# Side-chain changes in an antibody Fv directed at a DUF4351 protein

The target is a DUF4351 domain-containing protein from Nostocales, or possibly one domain of it: MQESVIYQDILQKGQEQGKQQEAFSLCMSLLSERFGQMDESIYQNVQVLKTEQLEALCRALLRMSEIDDLVIWLEQNTSS

The starting binder is an antibody Fv: VH: DVQLQESGPSLVKPSQTLSLTCSVTGDSITKKLLSWIRKFPGNRLEYMGFVSKNGITYYNPSLKSRISITRDTSKNQYYLDLNSVTTEDTATYYCANRELYYWGQGTLVTVSA VL: DIVLTQSPATLSVTPGNSVSLSCRASQSVGNKLHWYQQKSHESPRLLIKYATELESGIPSRFSGSGSGTDFTLSINSVETEDFGMYFCQQSRKYPRTFGGGTKLEIK

Structure prediction before any mutation:
Amino acid sequence: MQESVIYQDILQKGQEQGKQQEAFSLCMSLLSERFGQMDESIYQNVQVLKTEQLEALCRALLRMSEIDDLVIWLEQNTSS
Amino acid sequence: DVQLQESGPSLVKPSQTLSLTCSVTGDSITKKLLSWIRKFPGNRLEYMGFVSKNGITYYNPSLKSRISITRDTSKNQYYLDLNSVTTEDTATYYCANRELYYWGQGTLVTVSA
Amino acid sequence: DIVLTQSPATLSVTPGNSVSLSCRASQSVGNKLHWYQQKSHESPRLLIKYATELESGIPSRFSGSGSGTDFTLSINSVETEDFGMYFCQQSRKYPRTFGGGTKLEIK
């Protein structure tokens, strides 16, 4: 009973992290194709985004023309 | 009025770290990016990189392993560190806003033994 | 990197005459090409942004034209205060890059 509830909680958290890692990987692939190799500070700021934010970033990428647009977006969409 | 002013040593020995400060007055540029640019003898200009208010950086690949750009937003100061300098790093160093519309007066740094 | 090639390297002119300075990009920069003046021991001063937009406070004898890869800065009726270095700069891609400059000097 208690182990089953704990197992389901672990499984759900693992699935959420898996979704986040997949979204992050896709987002970084798209960003790299558009802007080339990016600095470590950008990698770190994108890596901490939740799945919904990563999806929003990928949509916003369609409207970005240069790396400052990405930096401004990250500053507007992450708490500092 | 926006004002940018570079400061730091004018002479650095080879293999040392070149460290400069940009002091900023005025609000508009602290909301975006602060850039560093250098001008070599012979009038060649090189964009070095930027830092954002939140510490996000871009570095010119030509400098990537040697450069660090940081900031202290409470002091409106921005910092350039360039490691392992050689005489080829002798230049006038400028800070400027994101668009490069407002430049500091520049500071000449000579790298010499 | 986008290479900007400025020509001529030096331009000698008598005050009152008009000149044109060339900047050519190795790939298209659209309209993201800007012009600066730099006099001895001074920092660069913005003249023209986005190929054609005259910066506030800059005399109307300065004008810019071009798009894509070929750009021109024109100075109508050069004055003695106009002598110095002129640089183009592109903002299409990072790193930002600059032309090698054109020195405008008195003939």
């Amino acid at each position: 009973m208690q182990e089953s509830v704990i197992y389901q909680d672990i499984l759900q958290k693992g699935q959420e992290q898996g979704k986040q890692q997949e979204a992050f990987s896709l987002c970084m692939s798209l960003l790299s194709e558009r802007f080339g190799q990016m600095d470590e500070s950008i990698y770190q700021n994108v890596q901490v985004l939740k799945t919904e934010q990563l999806e929003a970033l990928c949509r916003a990428l369609l409207r970005m023309s240069e790396i400052d647009d990405l930096v401004i977006w990250l500053e507007q969409n992450t708490s500092s | 009025d926006v004002q940018l002013q570079e400061s730091g040593p004018s002479l650095v020995k080879p293999s040392q770290t070149l460290s400069l400060t940009c002091s900023v007055t005025g609000d508009s540029i602290t909301k975006k990016l602060l850039s560093w640019i250098r001008k070599f003898p012979g009038n060649r200009l090189e964009y070095m990189g930027f830092v954002s208010k939140n510490g996000i950086t871009y570095y010119n690949p030509s400098l990537k392993s040697r450069i660090s750009i940081t900031r202290d937003t409470s002091k409106n100061q921005y910092y350039l560190d360039l490691n392992s300098v050689t005489t080829e790093d002798t230049a006038t160093y400028y800070c400027a806003n994101r668009e490069l519309y407002y430049w500091g007066q520049g500071t000449l740094v000579t790298v010499s033994a | 990197d986008i290479v900007l090639t400025q020509s001529p390297a030096t331009l000698s002119v008598t005050p009152g005459n008009s000149v044109s300075l060339s900047c050519r990009a190795s790939q298209s920069v659209g309209n993201k090409l800007h012009w600066y003046q730099q006099k001895s021991h001074e920092s660069p001063r913005l003249l023209i942004k986005y190929a054609t937009e005259l910066e506030s406070g800059i005399p109307s004898r300065f004008s810019g034209s071009g798009s894509g890869t070929d750009f021109t800065l024109s100075i109508n009726s050069v004055e003695t205060e106009d002598f110095g270095m002129y640089f183009c700069q592109q903002s299409r891609k990072y790193p930002r890059t600059f032309g090698g400059g054109t020195k405008l000097e008195i003939k």

Binder residues are marked HC (heavy chain) or LC (light chain), and unmarked residues belong to the target. Numbering is sequential along each chain.

The site is largely helical and acidic, with Glu66, Asp68 and Glu75 lying among the hydrophobic Ile67, Val71 and Leu74. Initially, HC CDR-H2 covers these hydrophobic residues, while HC Arg98 and LC Arg96 form salt bridges with Glu66 and Asp68. All structures and outcomes are computed, and none is measured in a laboratory. Each trial is compared with the working design, the best so far.

## HC Lys53Asn/Glu99Tyr

Compared with the starting design, HC Lys53Asn/Glu99Tyr produces tighter predicted binding and becomes the working design. HC Glu99, in CDR-H3, has no stable contact, whereas the tyrosine packs against Glu66, Asp68 and Asp69 and hydrogen-bonds to the latter two. HC Asn53 adds a backbone hydrogen bond with Glu75. Removing a carboxylate near an acidic patch plausibly helps, although neither change is isolated.

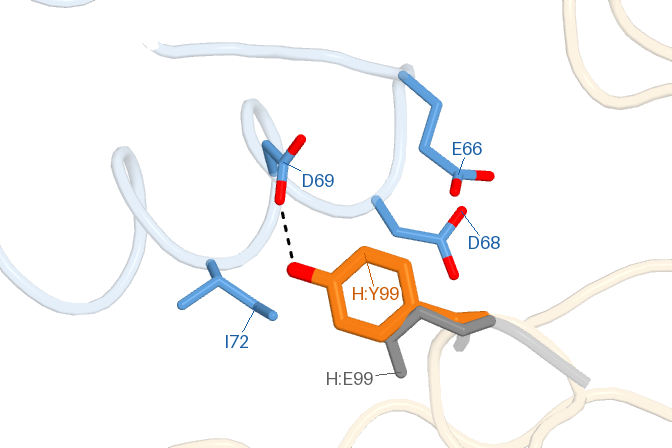
HC Glu99Tyr beside Glu66, Asp68, Asp69 and Ile72, with the old side chain gray (overlaid on the new pose), the new one orange and target residues blue. These views use one predicted model apiece and draw its polar contacts as dashes; the description keeps to bonds found in a majority of the models.

## HC Asn54Leu/Tyr58Ile

Under HC Asn54Leu/Tyr58Ile, the modelled interface becomes weaker, and the pair is dropped. HC Leu54 retains the asparagine's contacts with Glu75, and HC Ile58 reaches beyond Asp39 to Ile42 and Ile67. The added packing does not explain the decline, though leucine may be a poor neighbour for a carboxylate.

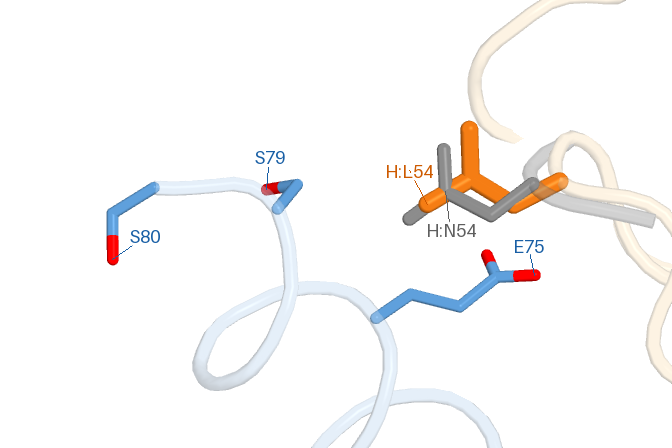
HC Asn54Leu with Glu75, Ser79 and Ser80.

## HC Lys32Arg/Tyr58Ala

HC Lys32Arg/Tyr58Ala is a probable improvement and is carried forward. HC Arg32, like the lysine, only grazes Glu75, and HC Ala58 still rests against Asp39. HC Tyr59 regains a backbone hydrogen bond with Asp39, and LC Lys93 bonds to the Glu33 backbone. Losing the ring may let the chains settle closer.

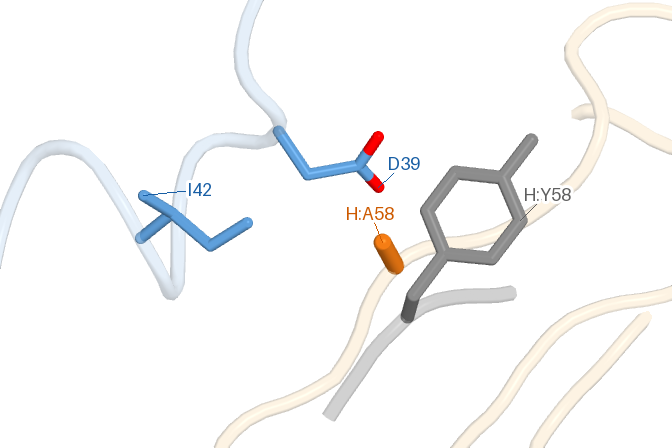
HC Tyr58Ala with Asp39 and Ile42.

## HC Ile56Leu

HC Ile56Leu produces much looser predicted binding and is rejected. Both isomers pack against Asn45, Val71 and Leu74, but HC Tyr99 now loses Ile72 and LC Tyr50 loses Ser65. These distant losses suggest that the altered branching shifts the whole Fv.

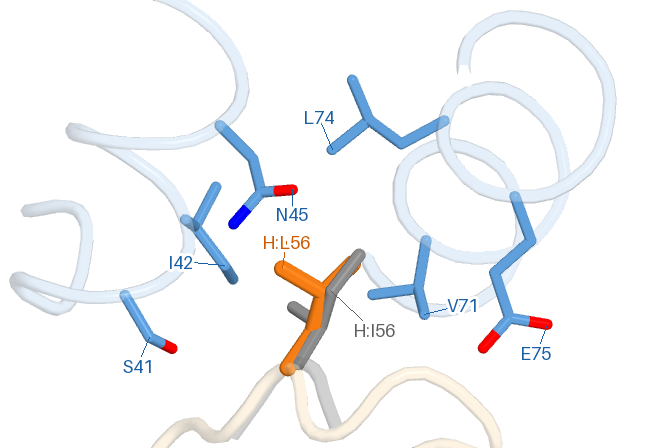
HC Ile56Leu among Ser41, Ile42, Asn45, Val71, Leu74 and Glu75.

## LC Ser91Asp/Arg92Asn

Under LC Ser91Asp/Arg92Asn, the interface is expected to weaken, so the working design stands. LC Ser91 hydrogen-bonds to Glu66, whereas aspartate brings a negative charge close to Glu66 and Asp68. LC Asn92 still bonds with Arg34, making repulsion at LC position 91 the likelier cause.

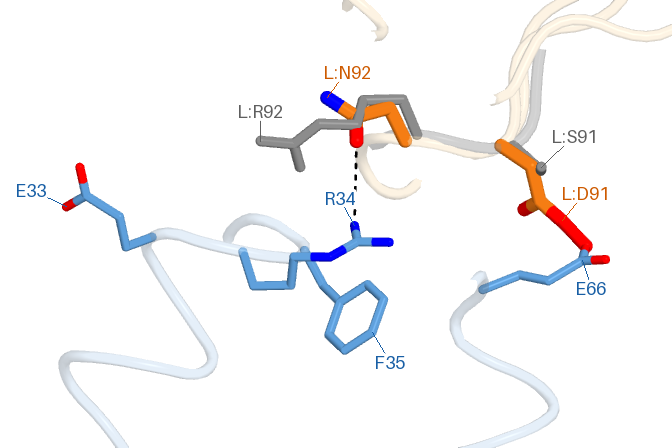
LC Ser91Asp/Arg92Asn with Glu33, Arg34, Phe35 and Glu66.

## HC Tyr59Ala

HC Tyr59Ala is a probable impairment and is not kept. The backbone hydrogen bond with Asp39 survives, but LC Lys93 loses its packing against Phe35. The ring may therefore support the neighbouring light-chain loop.

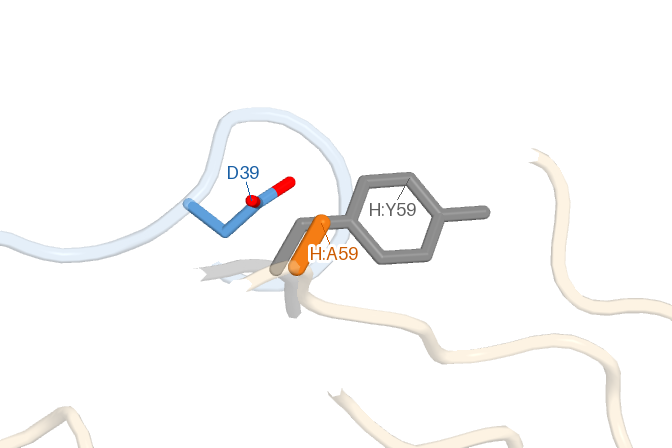
HC Tyr59Ala with Asp39.

## HC Leu33Tyr/LC Ser91Lys

HC Leu33Tyr/LC Ser91Lys produces far looser predicted binding and is discarded. HC Leu33 had packed against Asp68 and Val71, and LC Ser91 had bonded to Glu66. The variant cannot be placed reliably on the target, so crowding by either larger side chain remains a conjecture.

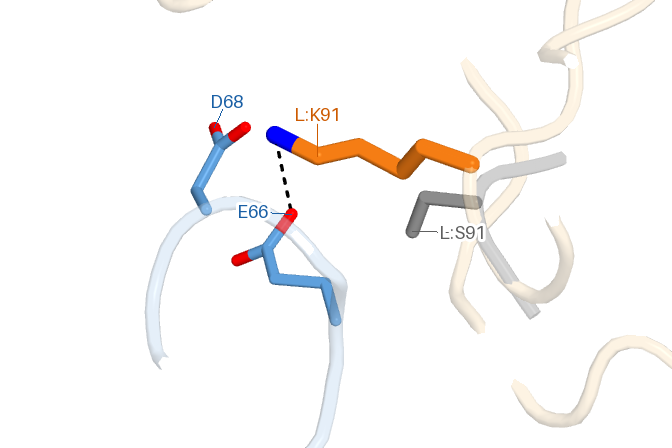
LC Ser91Lys with Glu66 and Asp68.

## LC Arg96Val

Under LC Arg96Val, the modelled interface becomes much weaker, and the arginine stays. It forms salt bridges with Glu66 and Asp68, whereas the short, neutral valine makes no lasting contact. This isolated change suggests that countering those carboxylates is central to the interface.

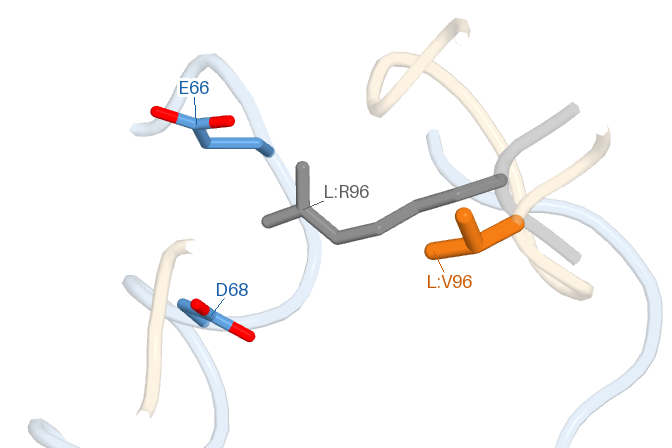
LC Arg96Val with Glu66 and Asp68.

## HC Arg32Gly

HC Arg32Gly probably makes no difference, and the working design keeps arginine. Both residues only brush Glu75. Since this side chain is dispensable here, the earlier gain more likely came from HC Tyr58Ala.

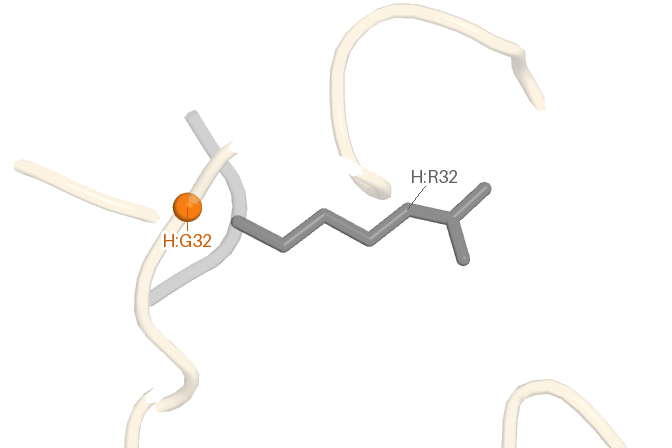
HC Arg32Gly, with no target residue near enough to be drawn.

## HC Ile56Val/Tyr99Leu

HC Ile56Val/Tyr99Leu produces much looser predicted binding and is set aside. Valine shortens the side chain facing Asn45, Val71 and Leu74, while leucine removes the ring and hydroxyl at the acidic patch. No dependable pose emerges, and either loss could be responsible.

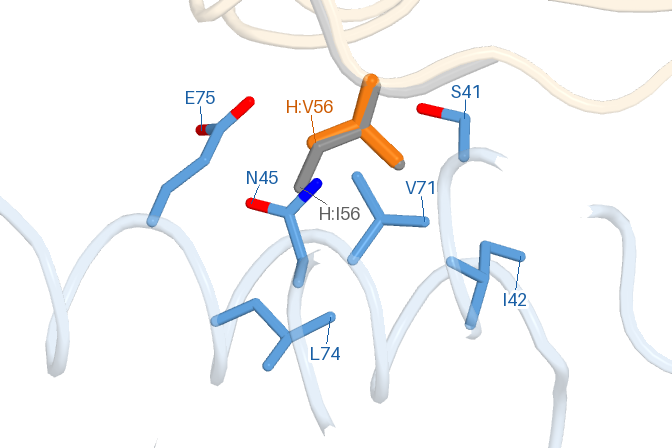
HC Ile56Val among Ser41, Ile42, Asn45, Val71, Leu74 and Glu75.

## HC Arg98Thr

Under HC Arg98Thr, the predicted interface becomes stronger, and the change joins the working design. By this stage HC Arg98 has lost its salt bridges and merely packs against Ile72. Threonine sits against Asp68 instead, while HC Arg32 now contacts Ile72 and forms a salt bridge with Glu75. The smaller residue apparently makes room for a better-placed arginine.

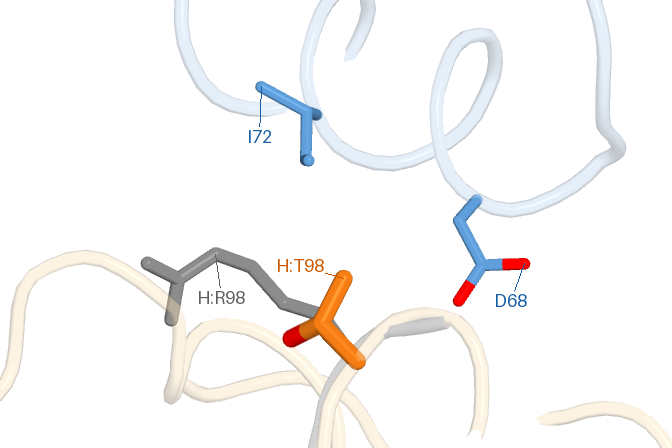
HC Arg98Thr with Asp68 and Ile72.

## HC Tyr99Glu/LC Arg96Leu

HC Tyr99Glu/LC Arg96Leu is probably a severe impairment and is rejected. No trustworthy pose is obtained. The pair removes the arginine that bridges Glu66 and Asp68 and replaces the tyrosine beside them with another acid. Both changes look unfavourable, but losing LC Arg96 could alone account for a large decline.

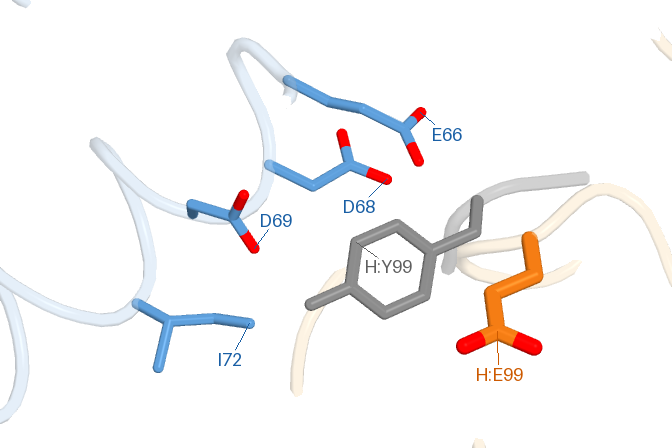
HC Tyr99Glu with Glu66, Asp68, Asp69 and Ile72.

## HC Asn53Arg

HC Asn53Arg produces roughly equivalent predicted binding and is not adopted. Either residue bonds with Glu75 through the backbone, and the new charge finds no salt bridge. This tolerance points to HC Glu99Tyr as the likelier source of the first trial's gain.

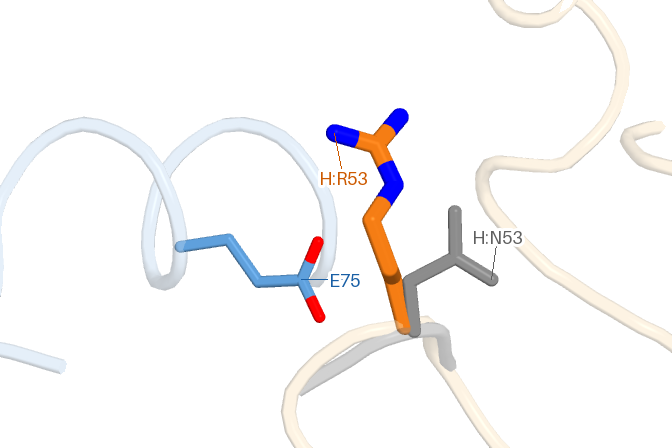
HC Asn53Arg with Glu75.

## LC Ser91Thr/Arg96His

Under LC Ser91Thr/Arg96His, the computed interface becomes far weaker, and neither change is kept. LC Thr91 preserves the hydrogen bond to Glu66, but LC His96 makes only glancing contact with Ile67 and Asp68. Shorter and mostly uncharged, histidine forms neither of arginine's salt bridges, which probably explains the result.

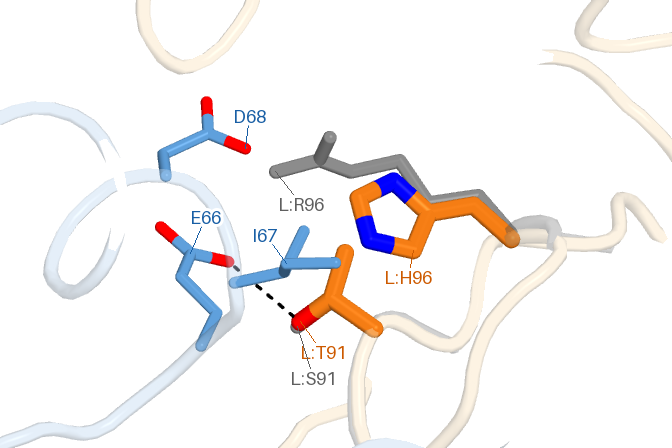
LC Ser91Thr/Arg96His with Glu66, Ile67 and Asp68.

## HC Leu33Phe/LC Tyr94Trp

HC Leu33Phe/LC Tyr94Trp is a probable large impairment and is dropped. LC Trp94 keeps the tyrosine's contacts with Phe35 and Ile67 and adds Met38. HC Phe33, however, loses the leucine's contact with Ile72, while HC Phe50 parts from Ile67 and HC Arg32 loses its salt bridge. Either bulkier ring could be disturbing the fit.

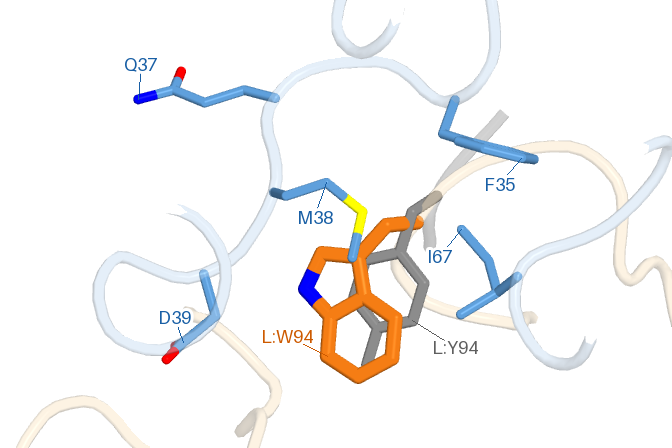
LC Tyr94Trp with Phe35, Gln37, Met38, Asp39 and Ile67.

## HC Gly55Arg

HC Gly55Arg produces about the same predicted binding, leaving the working design unchanged. Glycine and arginine alike only skim Ser41 and Glu75, so the added side chain probably points into solvent.

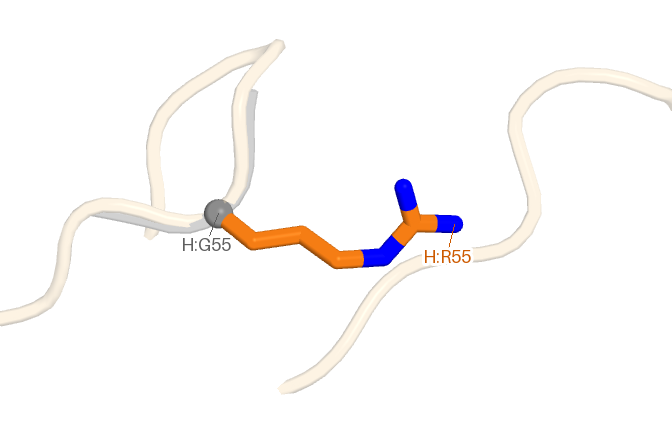
HC Gly55Arg, with no target residue near enough to be drawn.

## HC Leu33Phe/Asn53Val

Under HC Leu33Phe/Asn53Val, the modelled interface becomes much weaker, and the pair is discarded. HC Val53 retains the backbone bond with Glu75. HC Phe33 again misses Ile72 and HC Phe50 again loses Ile67, while HC Ile56 loses Val71. The recurring pattern implicates the phenylalanine, although it is never tested alone.

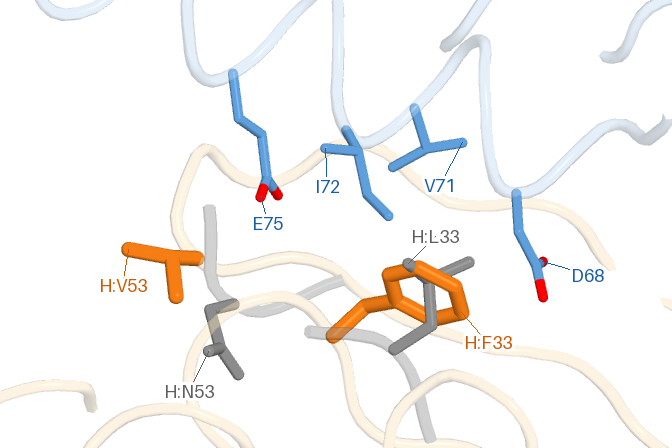
HC Leu33Phe/Asn53Val with Asp68, Val71, Ile72 and Glu75.

## The resulting design

The best design overall carries HC Lys32Arg/Lys53Asn/Tyr58Ala/Arg98Thr/Glu99Tyr. Its interface is confidently modelled, and it is predicted to bind far better than the starting Fv.

Its sequence is: VH: DVQLQESGPSLVKPSQTLSLTCSVTGDSITKRLLSWIRKFPGNRLEYMGFVSNNGITAYNPSLKSRISITRDTSKNQYYLDLNSVTTEDTATYYCANTYLYYWGQGTLVTVSA VL: DIVLTQSPATLSVTPGNSVSLSCRASQSVGNKLHWYQQKSHESPRLLIKYATELESGIPSRFSGSGSGTDFTLSINSVETEDFGMYFCQQSRKYPRTFGGGTKLEIK

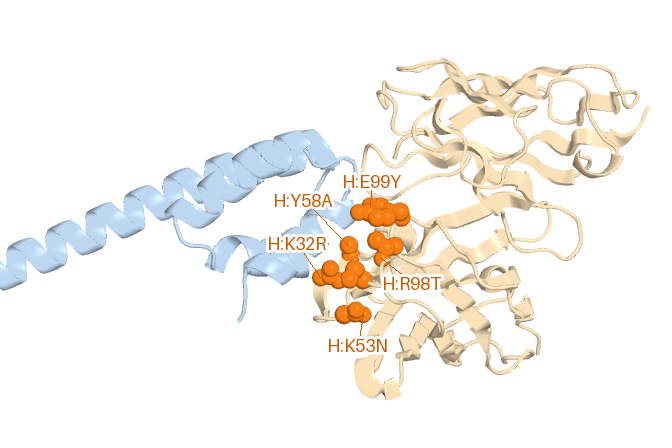
The final complex, with the target pale blue, the binder pale orange and side chains that differ from the start as orange spheres.

## What the target asks of a binder

At the acidic patch of Glu66, Asp68 and Asp69, the predictions favour a long cation at LC Arg96, an aromatic hydrogen-bond donor at HC Tyr99 and a small hydroxyl-bearing residue at LC Ser91. Positive charge appears useful only where it reaches a carboxylate: threonine outperforms an unpaired arginine at HC position 98, and arginine adds nothing at HC positions 53 and 55.

On the hydrophobic face from Ile67 to Leu74, the predictions favour the aliphatic shapes of HC Ile56 and HC Leu33, alongside HC Phe50. At the edge near Asp39, they favour a small residue at HC position 58 and the retention of HC Tyr59.

They argue against replacing LC Arg96 or swapping HC Ile56 even for leucine. Acids facing the acidic patch and aromatic rings at HC position 33 also appear best avoided, although that evidence comes only from paired changes.